Here is the target, an excisionase family DNA-binding protein from Burkholderiaceae: MMTKEHVQRSTDEIISTSEAAKLLFVSHPHVLKLIEEGKLPLHHVTGQNRFLRRVDVLDYKAKKKVEAGAFFRTQTEDLNPPDL

And here is the starting nanobody: QVQLVESGGGLVQAGGSLRLSCAASGSTLSDLVMGWYRQAPGKQRDFLAVILLRGTTYYADSVKGRFTISRDNAKNTAYLQMNSLKVEDTAVYYCAAEDMENDPVAYWGQGTQVTVSS

Co-folded model of the target and the binder:
Amino acid sequence: MMTKEHVQRSTDEIISTSEAAKLLFVSHPHVLKLIEEGKLPLHHVTGQNRFLRRVDVLDYKAKKKVEAGAFFRTQTEDLNPPDL
Amino acid sequence: QVQLVESGGGLVQAGGSLRLSCAASGSTLSDLVMGWYRQAPGKQRDFLAVILLRGTTYYADSVKGRFTISRDNAKNTAYLQMNSLKVEDTAVYYCAAEDMENDPVAYWGQGTQVTVSS
């Protein structure tokens, strides 16, 4: 029996640009470029550090998969019966 | 590991409405992007709609304006409100989800039958 059915992160969790790079599988400079281009919303700056909402980074990741037609592709409809 | 259970399917007259629900359970639920597909007899499984973590939605052109996807994060549930149903909407409707942070594993429900009669 699982004792933690609904372990959830806060929707307002804030992450660094380094953490965003890991989530997106890109370089840190690439994250900085996405922020500059307005593709990733900047949440705030503290000193030299930039921070983002984790949900915005994951939404960017999902948006890119939708644009590439890659969403839900880990199970093809030909090979994935509904109860697998 | 995520389990998806669809409900709300059934028989409805053309022009009618149905609301499908997809309840997610298991671990790591906060990062799910959720969506709906359908498969009519003899056809490929077709994308219908997806809702992202912040609530952004995308729709297939064939259902835009008639179907609305939404989610209730407190209940870990996605909904598909289907209005102005047509006979060609008859299909098995599948809920799908993908965890955006971890391994990009797609989860699928078992499907719920929607039959639209004229």

The site was largely helical, with nonpolar target residues V55, L58, A62, V66 and F71 among charged ones such as R54, D56, D59 and K65. All structures and binding effects here were computed, not measured. Numbering runs sequentially along each chain. Changes are always in the nanobody, and the residues they touch are the target's.

We begin with L to R at positions 52 and 53, and A to T at 97. In CDR2, L52 had rested against D59 and A62, and L53 against V55 and L58, while A97 grazed F72. This mutant looked like a far worse binder than the parent. The model could not place it reliably, perhaps because charges suited that nonpolar patch poorly.

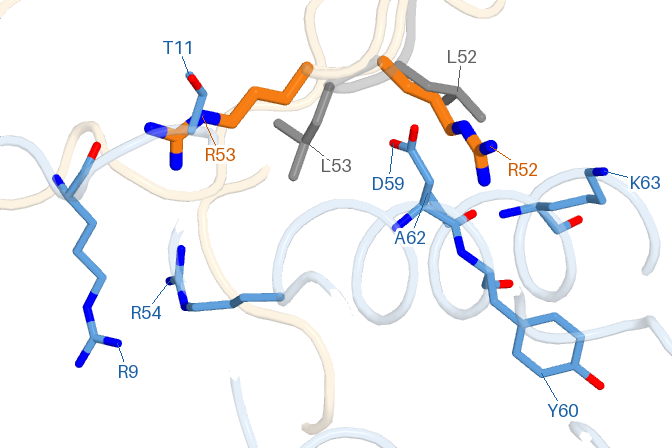
L to R at 52 and 53 on the parent's pose, near target D59 and A62, with old side chains gray, new ones orange and target residues blue. Only one of the repeated predictions is pictured each time, with dashes for its possible hydrogen bonds; the text follows the consensus of the predictions, so the two can differ.

Next came V to L at position 33, R to S at 54 and A to V at 97. V33 had touched F71, R54 had formed a salt bridge with D56, and A97 had brushed F72. The model expected binding to fall. L33 added A62 and S54 hydrogen-bonded to D59, but the salt bridge vanished, and the nanobody's E98 and M100 left F71. Either loss could have mattered.

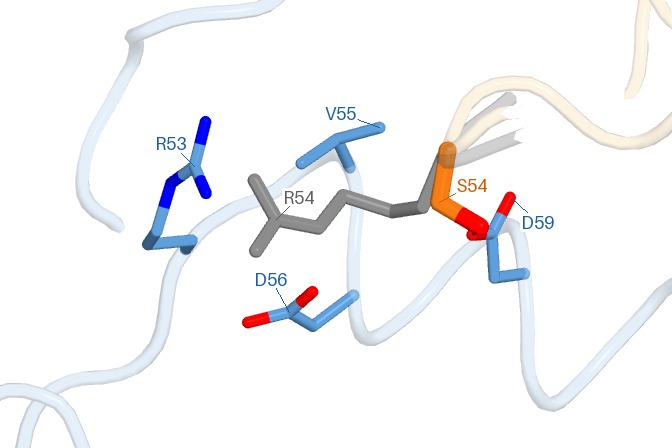
R to S at 54, beside target D56 and D59.

L to G at position 53 came with A to G at 106, replacing side chains that had met V55 and L58, and F72, respectively. This was expected to weaken binding greatly. No dependable pose emerged; glycine presumably left those surfaces uncovered and the loops more flexible.

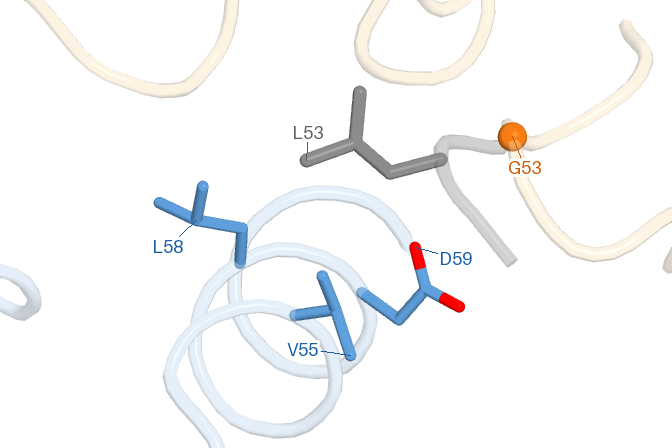
L to G at 53, beside target V55, L58 and D59.

Then came L to Y at position 32, L to N at 52 and E to D at 101. L32 had no lasting contact, L52 lay against D59 and A62, and E101 paired with R9 and R54. The mutant looked like a much poorer binder. Its placement was uncertain, so contacts offered no explanation.

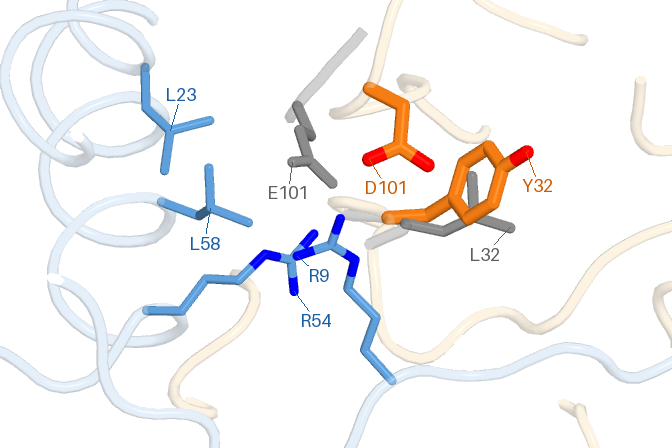
E to D at 101 and L to Y at 32 on the parent's pose, with target R9 and R54.

Another mutant combined T to S at position 28, G to Y at 35 and A to L at 106. T28 had no stable partner, G35 grazed F72, and A106 sat against it. The model expected binding to rise, and this became the parent. Y35 only brushed V66, and S28 and L106 held no contacts. The pose shifted, giving up contacts with F71 and F72 while the nanobody's L53 settled against D59 and its E98 against K65. That reseating may explain the gain.

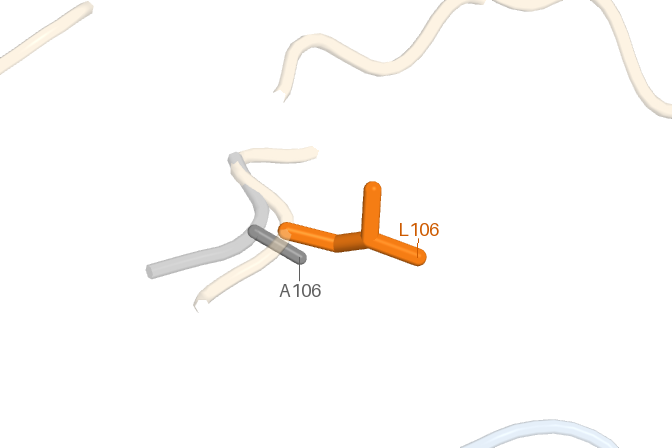
A to L at 106, with the old binder laid onto the new pose and no target residue close enough to draw.

V to N at position 33, L to D at 53 and Y to V at 58 followed. V33 had skimmed A62, L53 had covered V55, L58 and D59, and Y58 had leaned on V66. These changes were expected to weaken binding sharply. The pose was unresolved; aspartate beside the target's D59 plausibly brought repulsion.

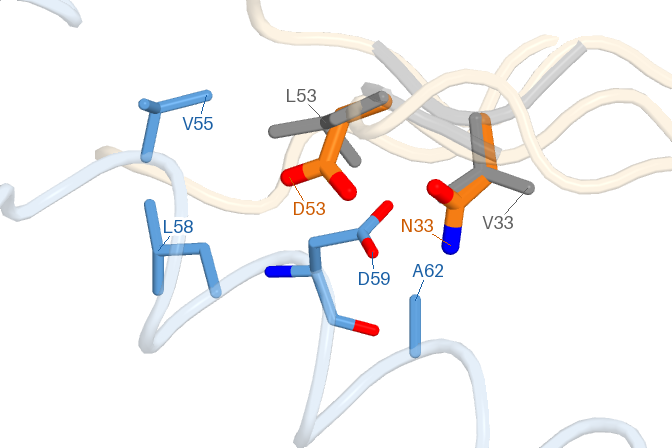
L to D at 53 and V to N at 33 on the parent's pose, near target D59 and A62.

Next were S to T at position 30, L to R at 53 and Y to E at 58. S30 had grazed T11, L53 lay over V55, L58 and D59, and Y58 met V66. The mutant looked like a far weaker binder. It had no reliable pose, possibly because two nonpolar contacts had been handed to charged residues.

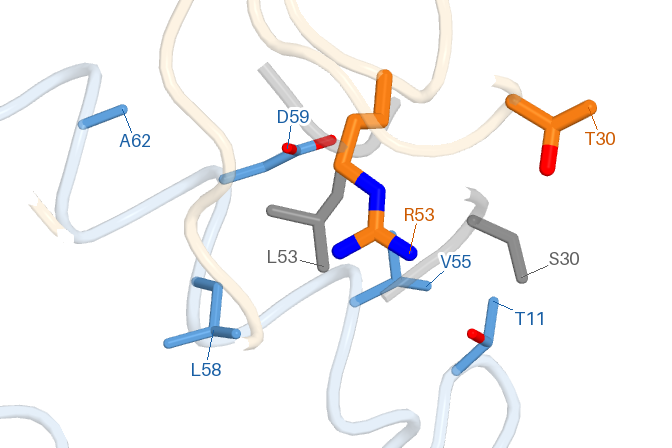
L to R at 53 and S to T at 30, with target T11, V55 and L58.

Then came D to E at position 31, which had no lasting partner, and L to Y at 53, on that same patch. The model expected binding to rise, and both changes were carried forward. E31 formed a salt bridge with R54, while Y53 kept leucine's contacts and added A62. Longer reach may have helped at either position.

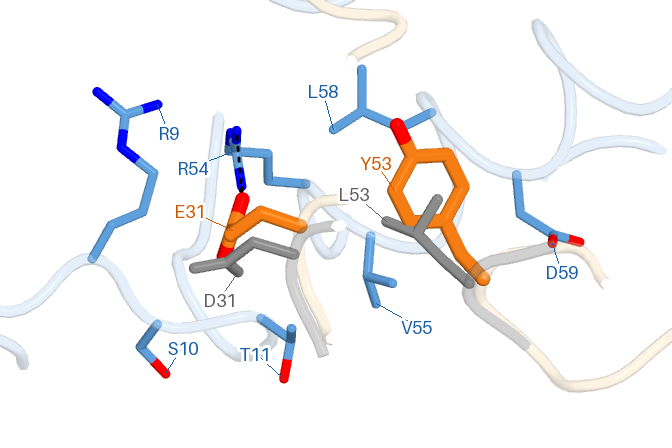
L to Y at 53 and D to E at 31, with target R54, V55, L58 and D59.

L to F at position 32 came with Y to G at 35 and Y to L at 53. L32 had no steady contact, Y35 brushed F71, and Y53 stretched from V55 to A62. This was expected to weaken binding. Neither F32 nor G35 engaged the target, and L53 covered only V55 and L58, keeping its backbone hydrogen bond to D59. The smaller footprint may have contributed.

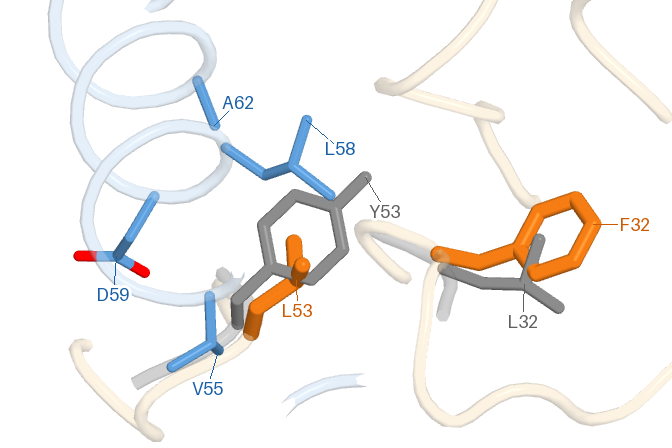
Y to L at 53 and L to F at 32, with target V55, L58, D59 and A62.

Now take L to Y at position 32, E to D at 101 and P to S at 104. Of the old residues, only E101 was engaged, bridging to R9 and R54 and touching L23. The mutant looked like a better binder and became the parent. Y32 stayed free, D101 lost R9 but nestled against L23 and R54 with the latter salt bridge intact, and S104 hydrogen-bonded to K65. The nanobody's M100 regained L58, though its E31 lost the bridge to R54. A better-seated CDR3 was a plausible reason. Since Y32 and D101 were tolerated here, N52 became the likeliest cause of their earlier setback.

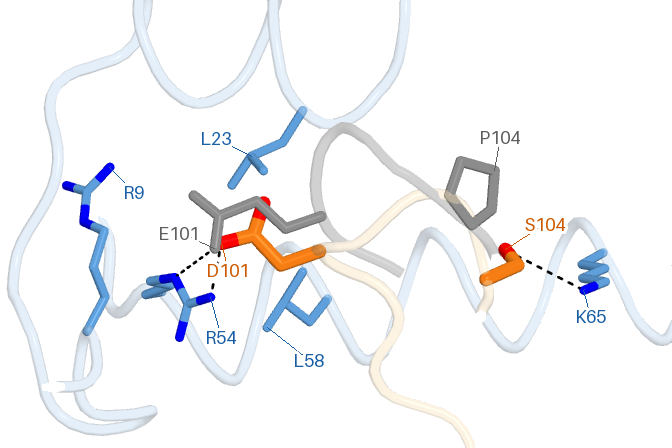
E to D at 101 and P to S at 104, with target L23, R54 and K65.

G to V at position 26, V to I at 33 and R to Q at 54 followed. G26 was unengaged, V33 skimmed A62, and R54 paired with D56. The model expected binding to fall steeply. V26 and I33 added nothing, Q54 offered D56 only a hydrogen bond, and the nanobody's M100 lost K61. As with serine, the missing charge may have hurt, despite new salt bridges from the nanobody's D103.

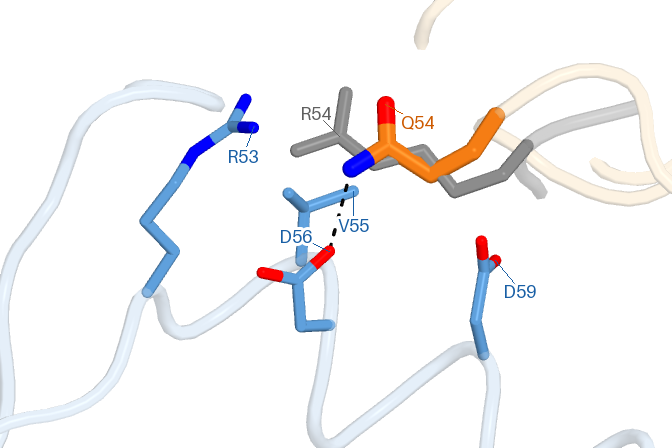
R to Q at 54, beside target D56 and D59.

Next came E to P at position 31, L to S at 52 and Y to T at 53. E31 had hydrogen-bonded to T11's backbone, L52 had met A62 and K63, and Y53 had spanned T11, V55, L58 and D59. This was expected to weaken binding severely. No convincing pose appeared, perhaps because small polar residues could not cover the helix.

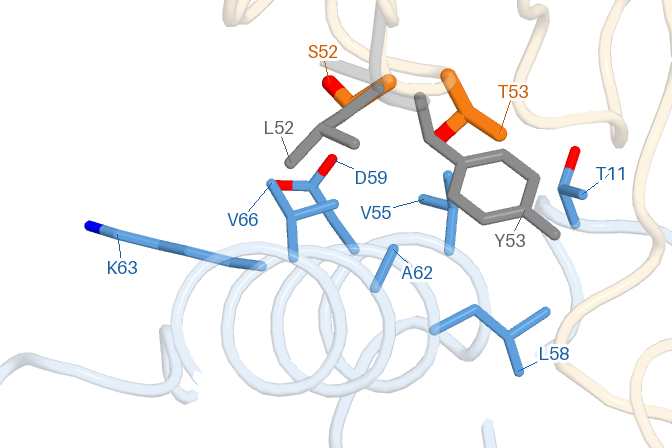
Y to T at 53 and L to S at 52 on the parent's pose, near target V55, L58 and A62.

R to K at position 54, the partner of D56, came with T to A at 57, which had no stable contact. The mutant looked like neither a better nor a worse binder, so the parent stayed. K54 reproduced arginine's contacts, suggesting that positive charge mattered more than its exact shape.

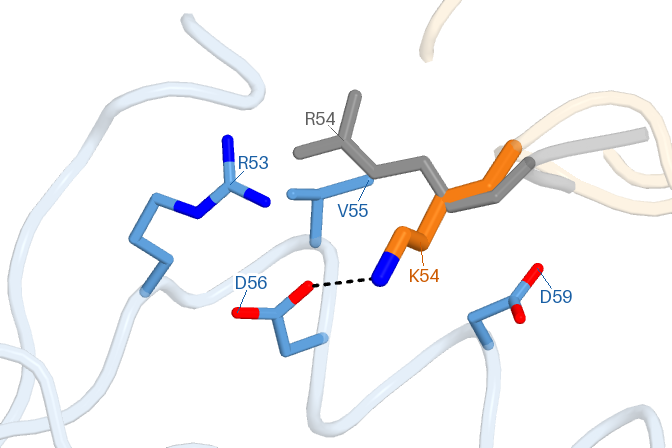
R to K at 54, beside target R53, D56 and D59.

Then came E to D at position 31 and Y to T at 53. Both old residues had touched T11, and Y53 also V55, L58 and D59. The model expected binding to drop sharply. It found no trustworthy pose; threonine was probably a poor substitute for the broad ring.

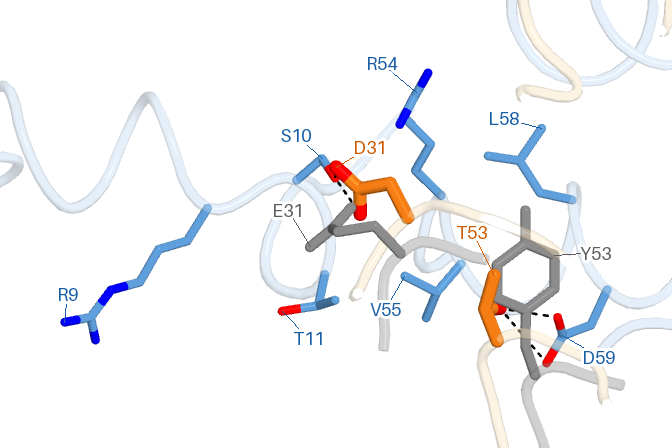
Y to T at 53 and E to D at 31, with target T11, V55 and L58.

Another mutant carried Y to R at position 53, D to L at 101 and L to E at 106. Y53 had covered its patch, D101 had paired with R54, and L106 had grazed L79. These changes were expected to weaken binding greatly. Placement was again uncertain, plausibly because a nonpolar contact and a salt bridge were disrupted together.

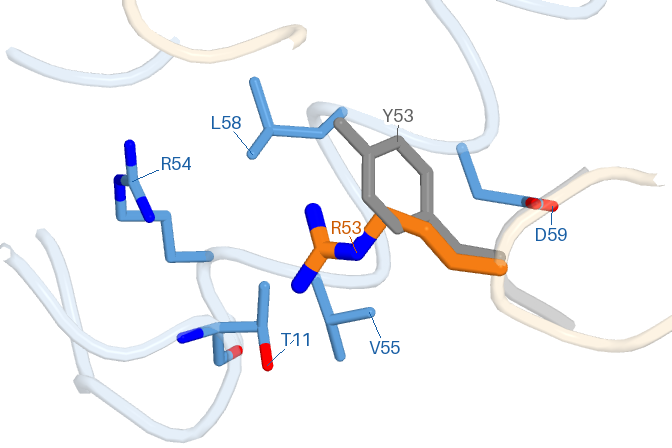
Y to R at 53 on the parent's pose, near target V55, L58 and D59.

G to D at position 26, E to D at 31 and S to N at 104 followed. G26 was free, E31 held T11, and S104 hydrogen-bonded to K65. The mutant looked about as good a binder as the parent, which was retained. D31 still held T11. N104 lost K65, but the nanobody's D103 paired with K61, perhaps compensating. This tolerance of D31 pointed to T53 as the earlier problem.

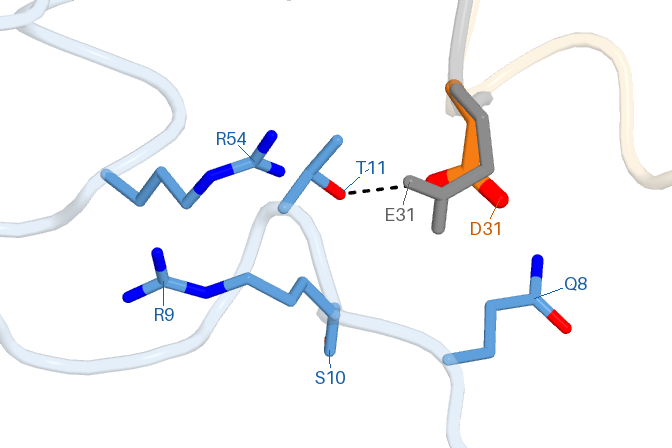
E to D at 31, beside target T11 and R54.

Next were E to D at position 31, Y to L at 53 and R to K at 54, where the old residues had held T11, the V55 patch and D56, respectively. The model expected binding to fall. D31 paired with R54 and K54 kept D56, but L53 lacked the contacts with T11 and V55. With D31 and K54 tolerated elsewhere, losing tyrosine was the likely cause.

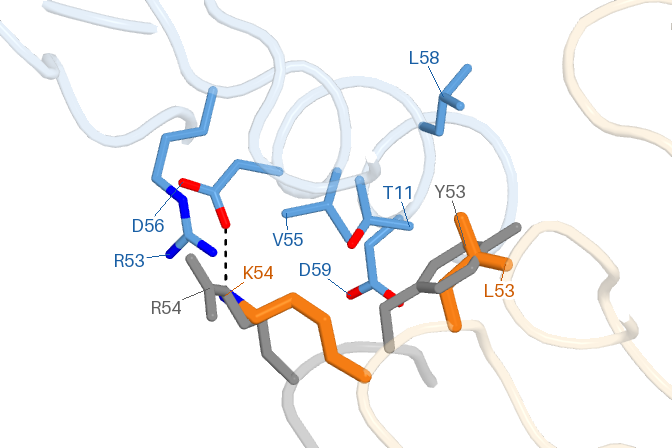
Y to L at 53 and R to K at 54, with target T11, V55 and D56.

Y to P at position 53 came with Y to N at 58 and L to I at 106. Y53 had spanned T11 to D59, Y58 had rested on V66, and L106 had brushed L79. This was expected to weaken binding. P53 touched only D59, lacking the backbone NH to hydrogen-bond with it, and N58 scarcely reached V66. Both losses probably counted.

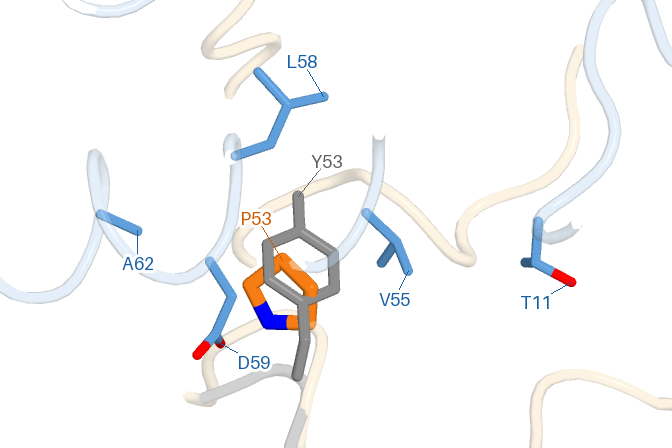
Y to P at 53, beside target V55, L58 and D59.

Then came V to I at position 50, Y to H at 58 and L to V at 106. V50 and Y58 had both pressed against V66, and L106 had skimmed L79. The mutant looked like a worse binder. H58 kept V66 and V106 settled against L79, but I50 loosened from V66 and the nanobody's F47 lost F71, which may have outweighed that gain.

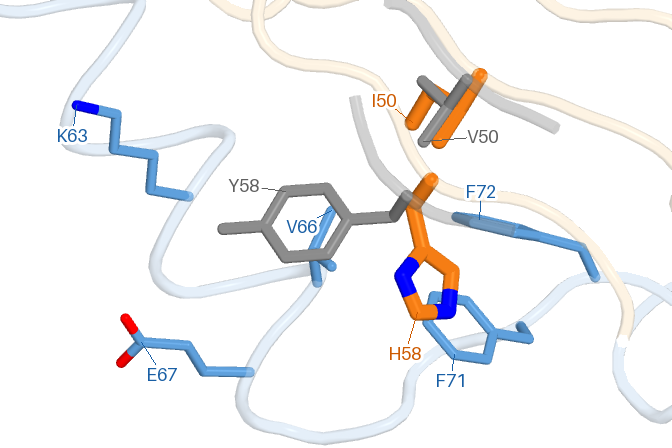
Y to H at 58 and V to I at 50, with target V66 and F71.

The best design overall was the mutant that introduced Y32, D101 and S104, while inheriting S28, E31, Y35, Y53 and L106. It was predicted to bind far better than the start, with a confidently modelled interface.

Its sequence was: QVQLVESGGGLVQAGGSLRLSCAASGSSLSEYVMYWYRQAPGKQRDFLAVILYRGTTYYADSVKGRFTISRDNAKNTAYLQMNSLKVEDTAVYYCAAEDMDNDSVLYWGQGTQVTVSS

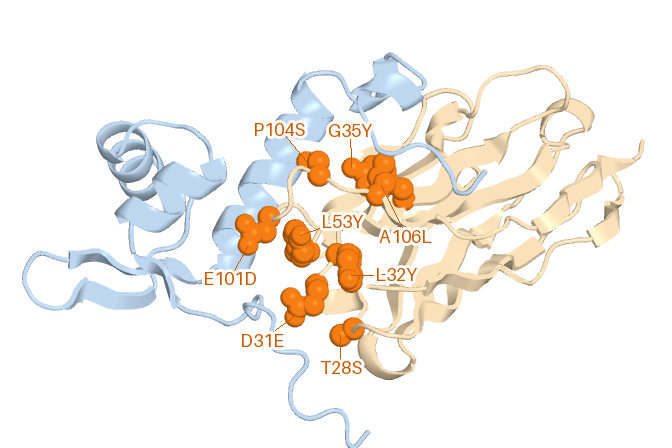
The final complex, with the target pale blue, the nanobody pale orange and side chains that differ from the start as orange spheres.

So what did this target want? Most changes came in groups, so individual preferences remain inferences. In CDR2, the predictions favored a large uncharged side chain at 53, preferably tyrosine, over the target's V55, L58 and D59. They favored leucine at 52 against A62, a positive charge at 54 facing D56, and V50 and Y58 against V66. In CDR3, the favored design set M100 against L58 and A62, with acids at 98 and 101 facing K65 and R54. In CDR1, either acid served at 31, near T11. The predictions argued against small or charged replacements at 52 and 53, removing the charge at 54, and giving up the tyrosine at 58.